# A two-helix minibinder against the hydrogenase maturation peptidase HycI

The target, bacterial HycI: MLDILKPDQQGITLIITVGNTLRQDDGVAPLIAEQLLSTKSEILNNLKILNVNDKPENAIDEAVKIKPAKTVIIDAADFGGRVGETRIIPHDQIPETTLSTHTFPLAIIAKMIEQDTGSPVYFLGIQPGKMGWGEGLSPEVEKTADQIIKSLRKKSKPNLDKNS

The starting binder, 67 residues long: MRRLTAAEKQARRKALREEIIARYYAIKERIMGNKSLSKREKRRLLKQAERELIAMYYRESGEIDRR

Predicted starting complex, target first:
């Protein structure tokens, strides 16, 4: 599942994060981006992160300029999974799993980017638990966000002639 | 009839994207402002508009590419 986020040595992997941090678990993807972009930790080579919050149509011109080898859109999505579960959503299922809080359809965004860059776009959904007004993630969604953040950072330098 | 350069194709695809975005928001405003429609019917109509705009983008971007 998270392997789709890992960069290819031959090109840029673009991650587009979509959501609303004022709507509890709908903020999961923007919070992932904020943590990665604002930390001193290094993001993996050949990885670009573009946070568009609840305006995903704002990603298209930049994605076309980047010409990534692949694009992954990360958003909260209702695919009937357990809270915090991740799933790669097939393009024909994006309209049915998209939450009503988004203003512009992600299926259209994905098609525009694929047509104009010639490279695949994937949709990574994170199943939300709470979607009311307010900041903060449910525990299960926060755990998933932490797993994704960790997977996209360079590992600490090994100094581990330690107890492991 | 003159063929389009790569730059001219790119500009036309950008204009097409902007038109589709504007059309969706116009359709959404009309649907969401219609008090005769239930919440379920509004959602159904918005999903239908989404599918139609995807099909339009595919067709018209293909026409641009062929010029």

The site on HycI had a hydrophobic middle formed by I60, F104, P105, I108 and M112. Around it lay the acidic target residues E57, D61 and D116, along with K111, Q115 and a loop that included E96 and T103. Every structure and every effect on binding described here came from computation, not experiment.

At the start, the binder's first helix offered R13, K14 and R17 as salt-bridge partners, and laid I21, Y24 and Y25 against target F104. Its second helix covered the target from P105 to D116, using residues that included E50, I54 and Y57. Each variant was made from the parent sequence, meaning the best binder up to that point, and all changes were in the binder.

## The facing sides of the two helices

The first variant changed Q to Y at position 10 and L to W at position 53, and predicted affinity fell sharply. The tyrosine settled against target V64 and D116, but the tryptophan only grazed target I108, where leucine had packed. Binder I20, Y25 and E50 also lost hydrophobic contacts, suggesting that added bulk at one or both positions disturbed the fit.

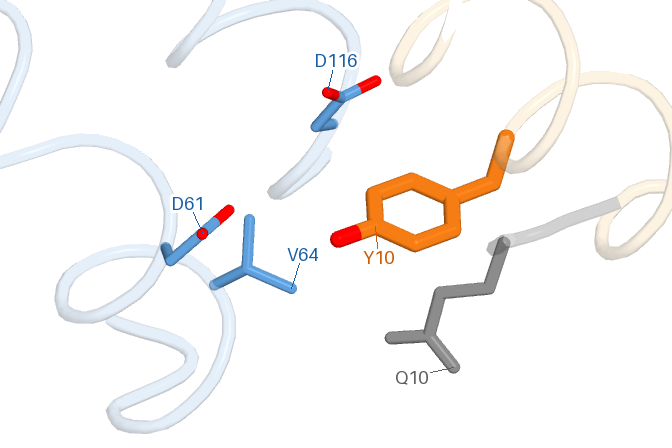
Q to Y at position 10, with the old side chain gray, the new one orange, and target D61, V64 and D116 blue. Only one of the repeated predictions is pictured each time, with dashes for its possible hydrogen bonds; the description keeps to bonds found in a majority of the models.

Changing R to W at position 17 and Y to R at position 24 made the modelled interaction much weaker. R17 had formed salt bridges with target D61 and D116, while Y24 had covered target F104 and P105. The binder now sat differently, with W17 against target D92, A107 and K111, and R24 paired with target D116. Exchanging charged and aromatic groups probably spoiled the original chemical match.

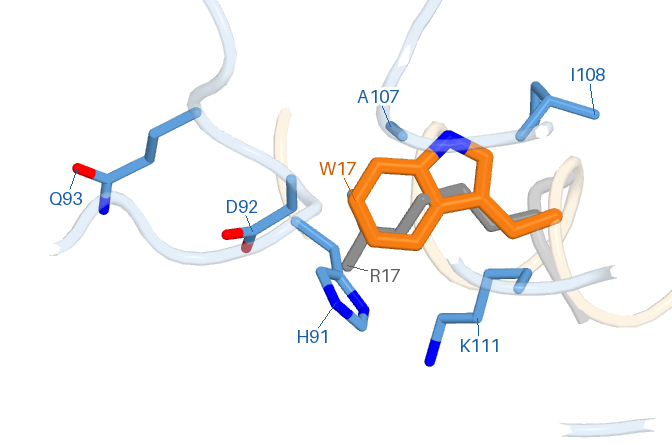
R to W at position 17 near target D92, A107 and K111, with the old binder laid onto the new pose.

With E to L at position 50 and S to T at position 61, predicted affinity was far lower. The binder again shifted: L50 met target E57 and M112 instead of P105 and I108, and T61 found no replacement for serine's hydrogen bond to target Q115. The rearrangement could not be assigned to either change alone.

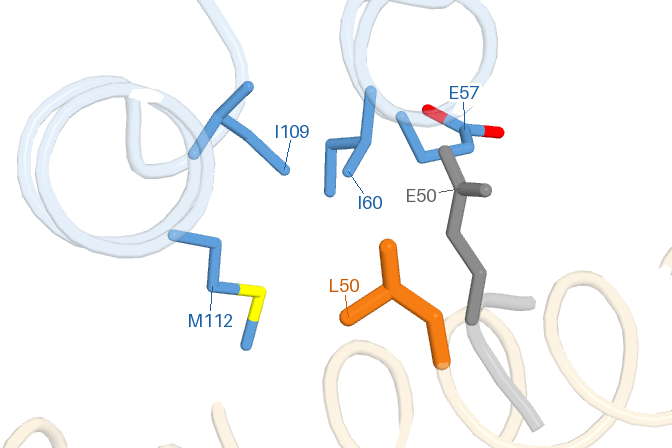
E to L at position 50 near target E57, I60 and M112, with the old binder superimposed on the new pose.

The next variant combined Y to L at position 24 with E to I at position 50, and the modelled interaction weakened greatly. L24 still touched target F104 and P105 and also reached I108, whereas I50 left target P105 and I108 for P95 and F104. Binder I21 moved from target F104 to M112. The more hydrophobic pair seemed to redistribute the packing without improving it.

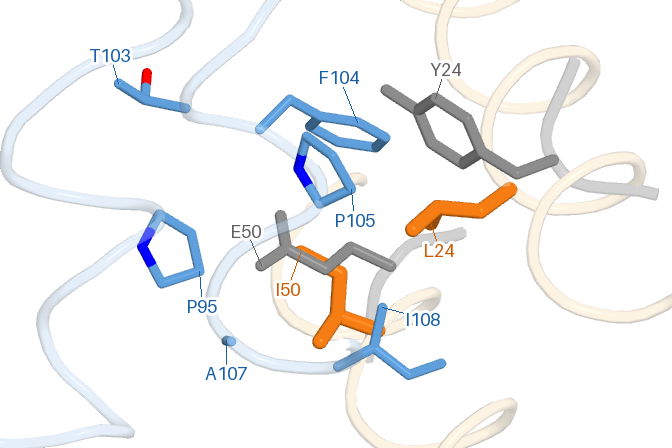
E to I at position 50 and Y to L at position 24, among target P95, F104, P105 and I108.

## The rim and the target loop

Predicted affinity rose after changing A to V at position 11 and Y to L at position 58. Position 11 had no stable target contact in either form. Y58 had rested against target K111, while L58 only brushed target Q115, and elsewhere binder R43 gained contact with target E96. These contacts did not readily explain the improvement. Both changes were carried forward into the parent sequence.

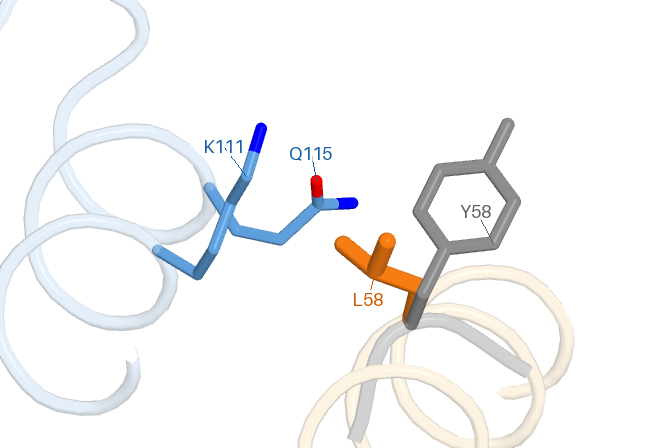
Y to L at position 58, beside target K111 and Q115.

Changing Y to F at position 25 and E to T at position 50 left predicted affinity about the same. Without its hydroxyl, the ring at position 25 lost a hydrogen bond to target E57 but still lay against E57 and F104. T50 kept target P105 and I108, though not A107. The hydrogen bond appeared dispensable here, and the parent sequence was retained.

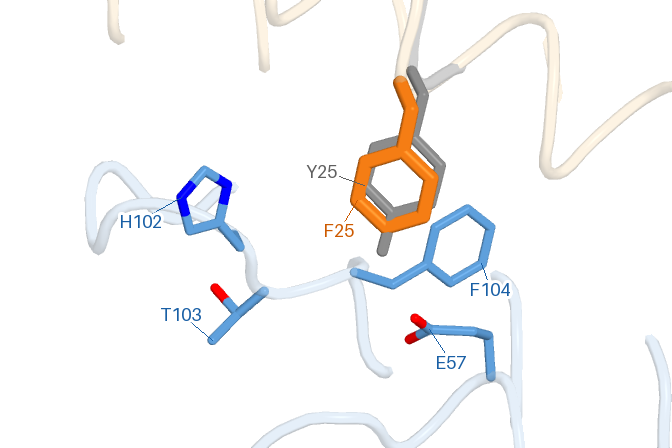
Y to F at position 25, with target E57, H102, T103 and F104.

The modelled interaction was also little altered by K to R at position 47 with L to F at position 53. Arginine made fuller contact with target E96 than lysine had, but binder R43 lost its contact there. Phenylalanine barely reached target I108, so close packing from position 53 was probably not essential. Neither change was kept.

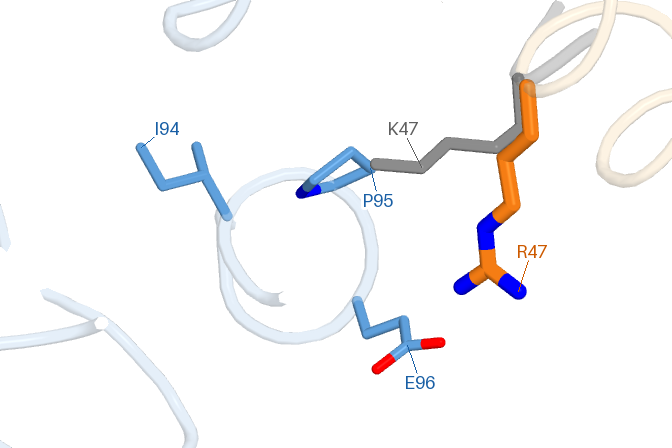
K to R at position 47, next to target I94, P95 and E96.

A variant with I to M at position 21 and K to Y at position 47 had lower predicted affinity. Methionine touched the same target residues as isoleucine, E57 and F104, and tyrosine leaned on target E96. Binder Y25, however, stopped packing against target E57. The flexible methionine may have supported its neighbour less well, although the tyrosine could also have been responsible.

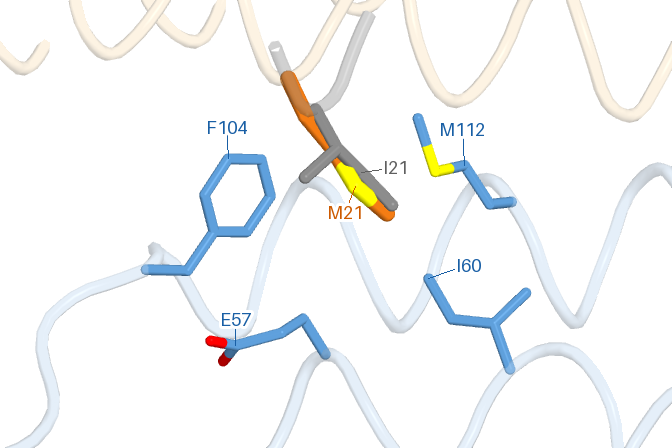
I to M at position 21, surrounded by target E57, I60, F104 and M112.

## The acidic edge and the hydrophobic middle

Predicted affinity fell with R to Y at position 17 and Y to F at position 25. Y17 preserved the packing on target I60 and M112, but offered only a hydrogen bond to target D116 in place of salt bridges to D61 and D116. F25 again lacked the hydrogen bond to target E57. Since that change had been tolerated earlier, the missing positive charge was the likelier cause.

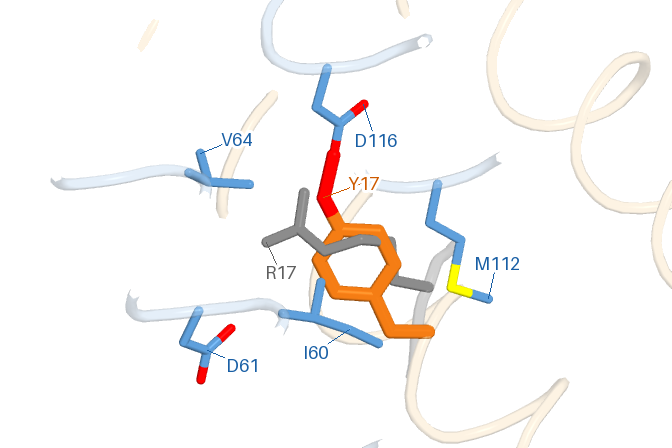
R to Y at position 17, facing target I60, D61, M112 and D116.

Pairing I to V at position 20 with E to Q at position 50 made no appreciable difference to predicted affinity. The smaller valine still reached target M112, and glutamine stayed on target P105 and I108. Like threonine before it, glutamine suggested that position 50 did not need a negative charge. The parent sequence stayed as it was.

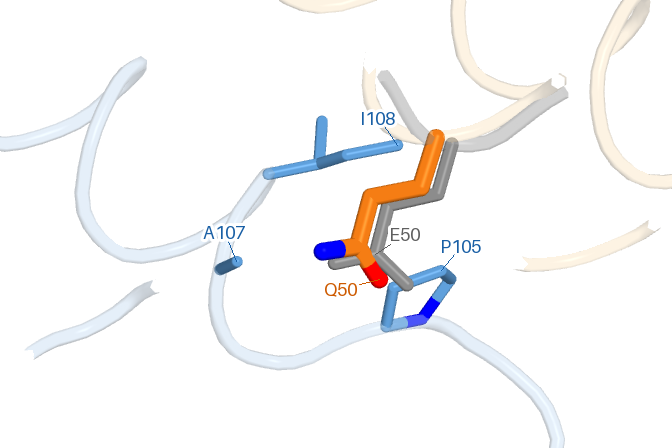
E to Q at position 50, beside target P105, A107 and I108.

When E to Y at position 50 accompanied G to A at position 62, the modelled interaction became far weaker. Tyrosine kept glutamate's partners and added target E96, which also gained a salt bridge from binder R51. Position 62 had no lasting contact either way. Meanwhile, binder I21 and Y25 both lost target F104, so gains at the rim may have come at the expense of central packing.

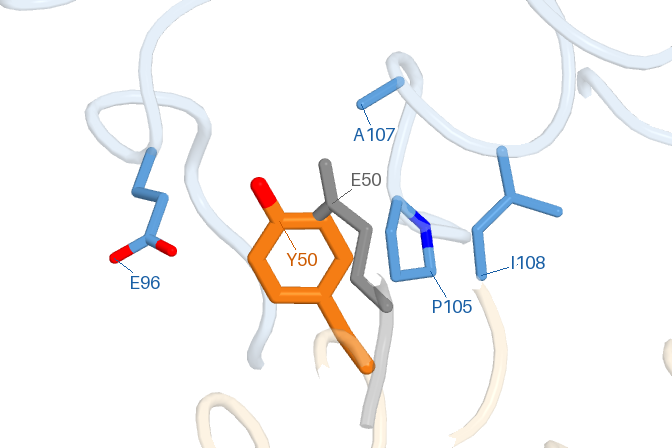
E to Y at position 50, with target E96, P105, A107 and I108.

Predicted affinity held roughly steady after K to R at position 28 and L to T at position 53. The hydrogen bond from position 28 moved along the target backbone from S100 to T101, and threonine maintained contact with target I108. The loop apparently accommodated either long, basic side chain. These changes were not carried forward.

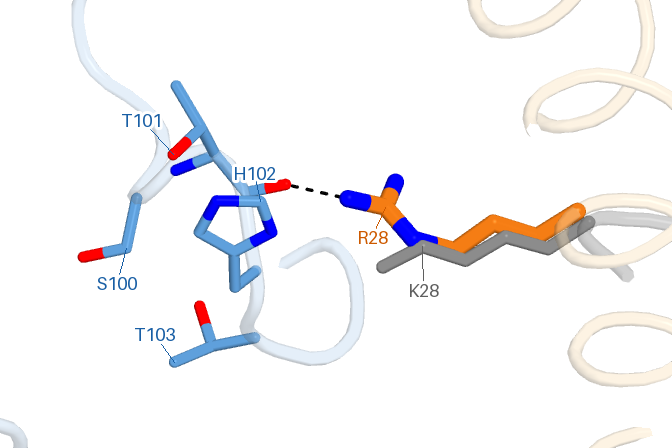
K to R at position 28, alongside target S100, T101, H102 and T103.

## Around target M112, Q115 and D116

Changing Y to N at position 24 and Y to F at position 57 left the modelled interaction about as strong as before. Asparagine still touched target F104 and P105. Phenylalanine lost tyrosine's hydrogen bond to target D116 but packed against K111, M112 and Q115, and binder R13 lost its salt bridge to target D116. The changes, which were not kept, could have been individually neutral or could have offset each other.

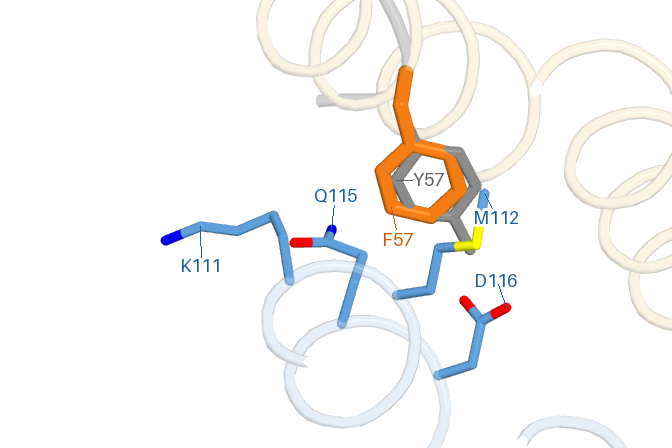
Y to F at position 57, near target K111, M112, Q115 and D116.

With R to L at position 13 and Y to A at position 57, predicted affinity fell steeply. Leucine touched target D116 but could not form arginine's salt bridge. Alanine lost target M112 and D116 and scarcely reached Q115. The preceding variant had lost the same polar bonds without an overall penalty, which pointed to the missing ring as the likelier problem.

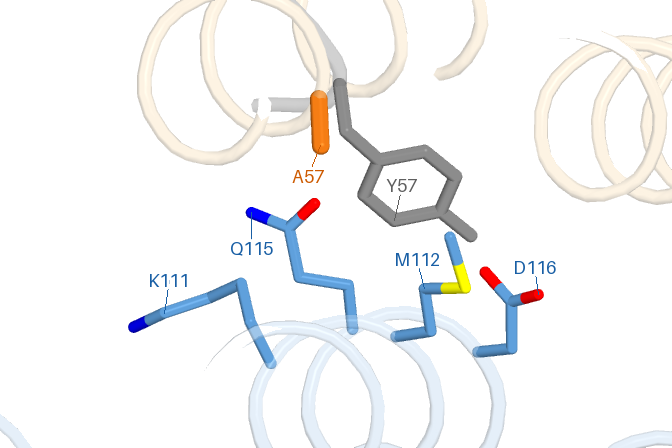
Y to A at position 57, near target K111, M112, Q115 and D116.

Combining R to A at position 12 with Y to F at position 57 made the modelled interaction stronger. Neither residue at position 12 held a target contact. F57 stayed against target M112 and Q115 without the hydrogen bond to D116, while binder L53 came away from target I108. The hydroxyl may not have repaid the cost of leaving water, or alanine may have favored the helix, but no variant separated these possibilities. Both changes entered the parent sequence.

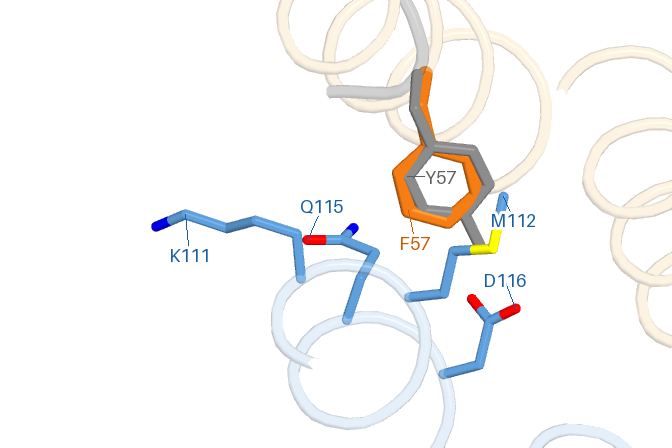
Y to F at position 57, with target K111, M112, Q115 and D116.

## The periphery and the contact face

Predicted affinity was essentially unchanged by M to L at position 32 and R to Y at position 51. Neither position engaged the target consistently before or after, although binder K47 gained contact with target E96. Both seemed to lie outside the working interface, and the parent sequence was retained.

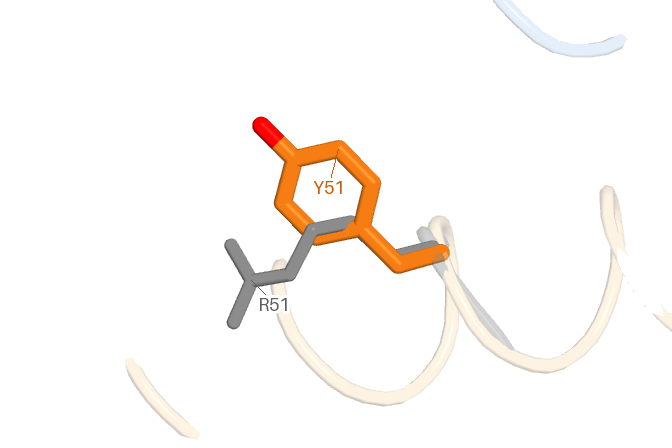
R to Y at position 51, with no target residue close enough to be drawn.

A variant carrying K to Q at position 28 and N to D at position 34 likewise had about the same predicted affinity. Lysine had touched target T101 and hydrogen-bonded to the backbone of T103, whereas glutamine only skimmed target H102. Position 34, in the binder's loop, remained without a partner. The backbone bond probably contributed little, and neither change was adopted.

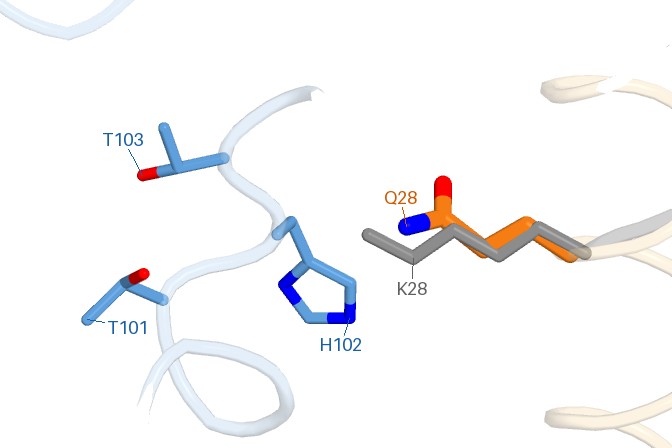
K to Q at position 28, beside target T101, H102 and T103.

After R to K at position 17 and Y to Q at position 25, the modelled interaction was much weaker. Lysine kept the salt bridge to target D116 but not to D61, plausibly because its compact charged tip could not span them as arginine's broad guanidinium group had. Glutamine lost target F104 and hardly touched E57. Either loss could have mattered.

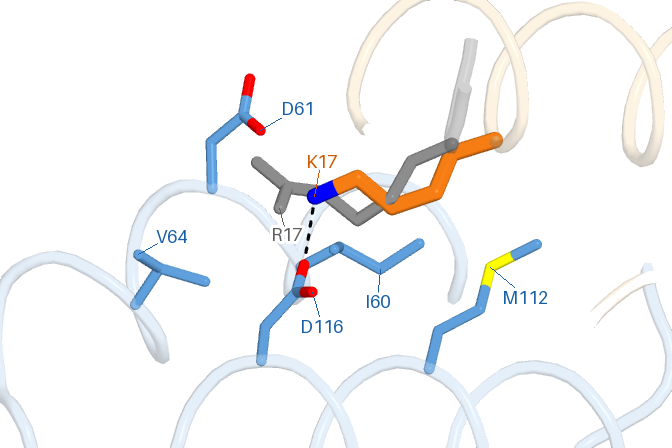
R to K at position 17, facing target I60, D61, M112 and D116.

Changing K to N at position 47 and E to F at position 50 lowered predicted affinity greatly. Asparagine rested on target E96, which lysine had only grazed. Phenylalanine kept target I108 but traded P105 for A107, and binder I54 lost its own contact with target A107. This fitted the pattern of poor outcomes with hydrophobic or aromatic residues at position 50, although each had come with another change.

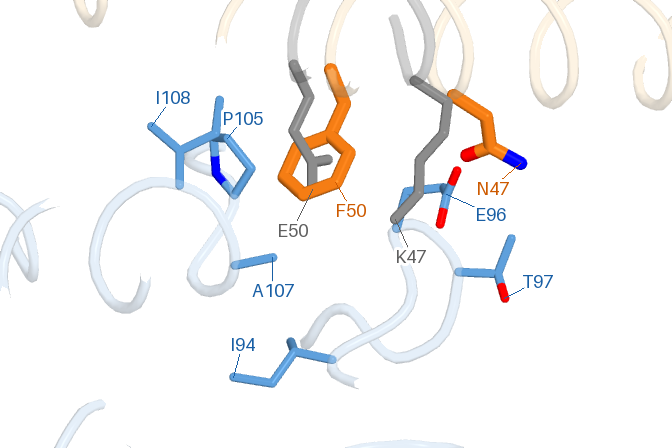
E to F at position 50 and K to N at position 47, near target E96, P105, A107 and I108.

## The whole interface

The best design overall: MRRLTAAEKQVARKALREEIIARYYAIKERIMGNKSLSKREKRRLLKQAERELIAMFLRESGEIDRR

It carried A to V at position 11, R to A at position 12, Y to F at position 57 and Y to L at position 58. Its predicted affinity was far higher than that of the starting binder, and its interface was modelled with confidence.

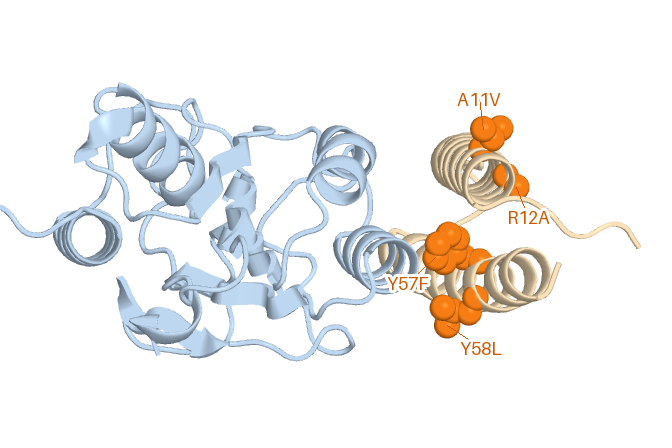
The final complex, with the target pale blue, the binder pale orange, and side chains that differ from the start as orange spheres.

Because changes came in pairs, preferences at single positions remained inferences. On the first helix, the predictions favored arginine at position 17, lying across target I60 and M112 while pairing with D61 and D116. They also favored keeping binder I21, Y24 and Y25 around target F104. At position 25 the ring seemed to matter more than the hydroxyl, while position 24 accepted asparagine in one pairing.

On the second helix, the predictions favored an aromatic ring at position 57 against target M112 and Q115, with phenylalanine there and leucine beside it in the best design. Position 50 suited a polar residue such as glutamate, glutamine or threonine, despite its hydrophobic neighbours on the target. Binder K14 and I54 made contacts but were never varied, and position 28 was tolerant.

The predictions argued against replacing binder R17, removing the rings at positions 25 and 57, or placing a large hydrophobic or aromatic side chain at position 50. Overall, they favored a binder that matched the acidic edge of HycI with positive charge and left the packing around target F104 and M112 undisturbed.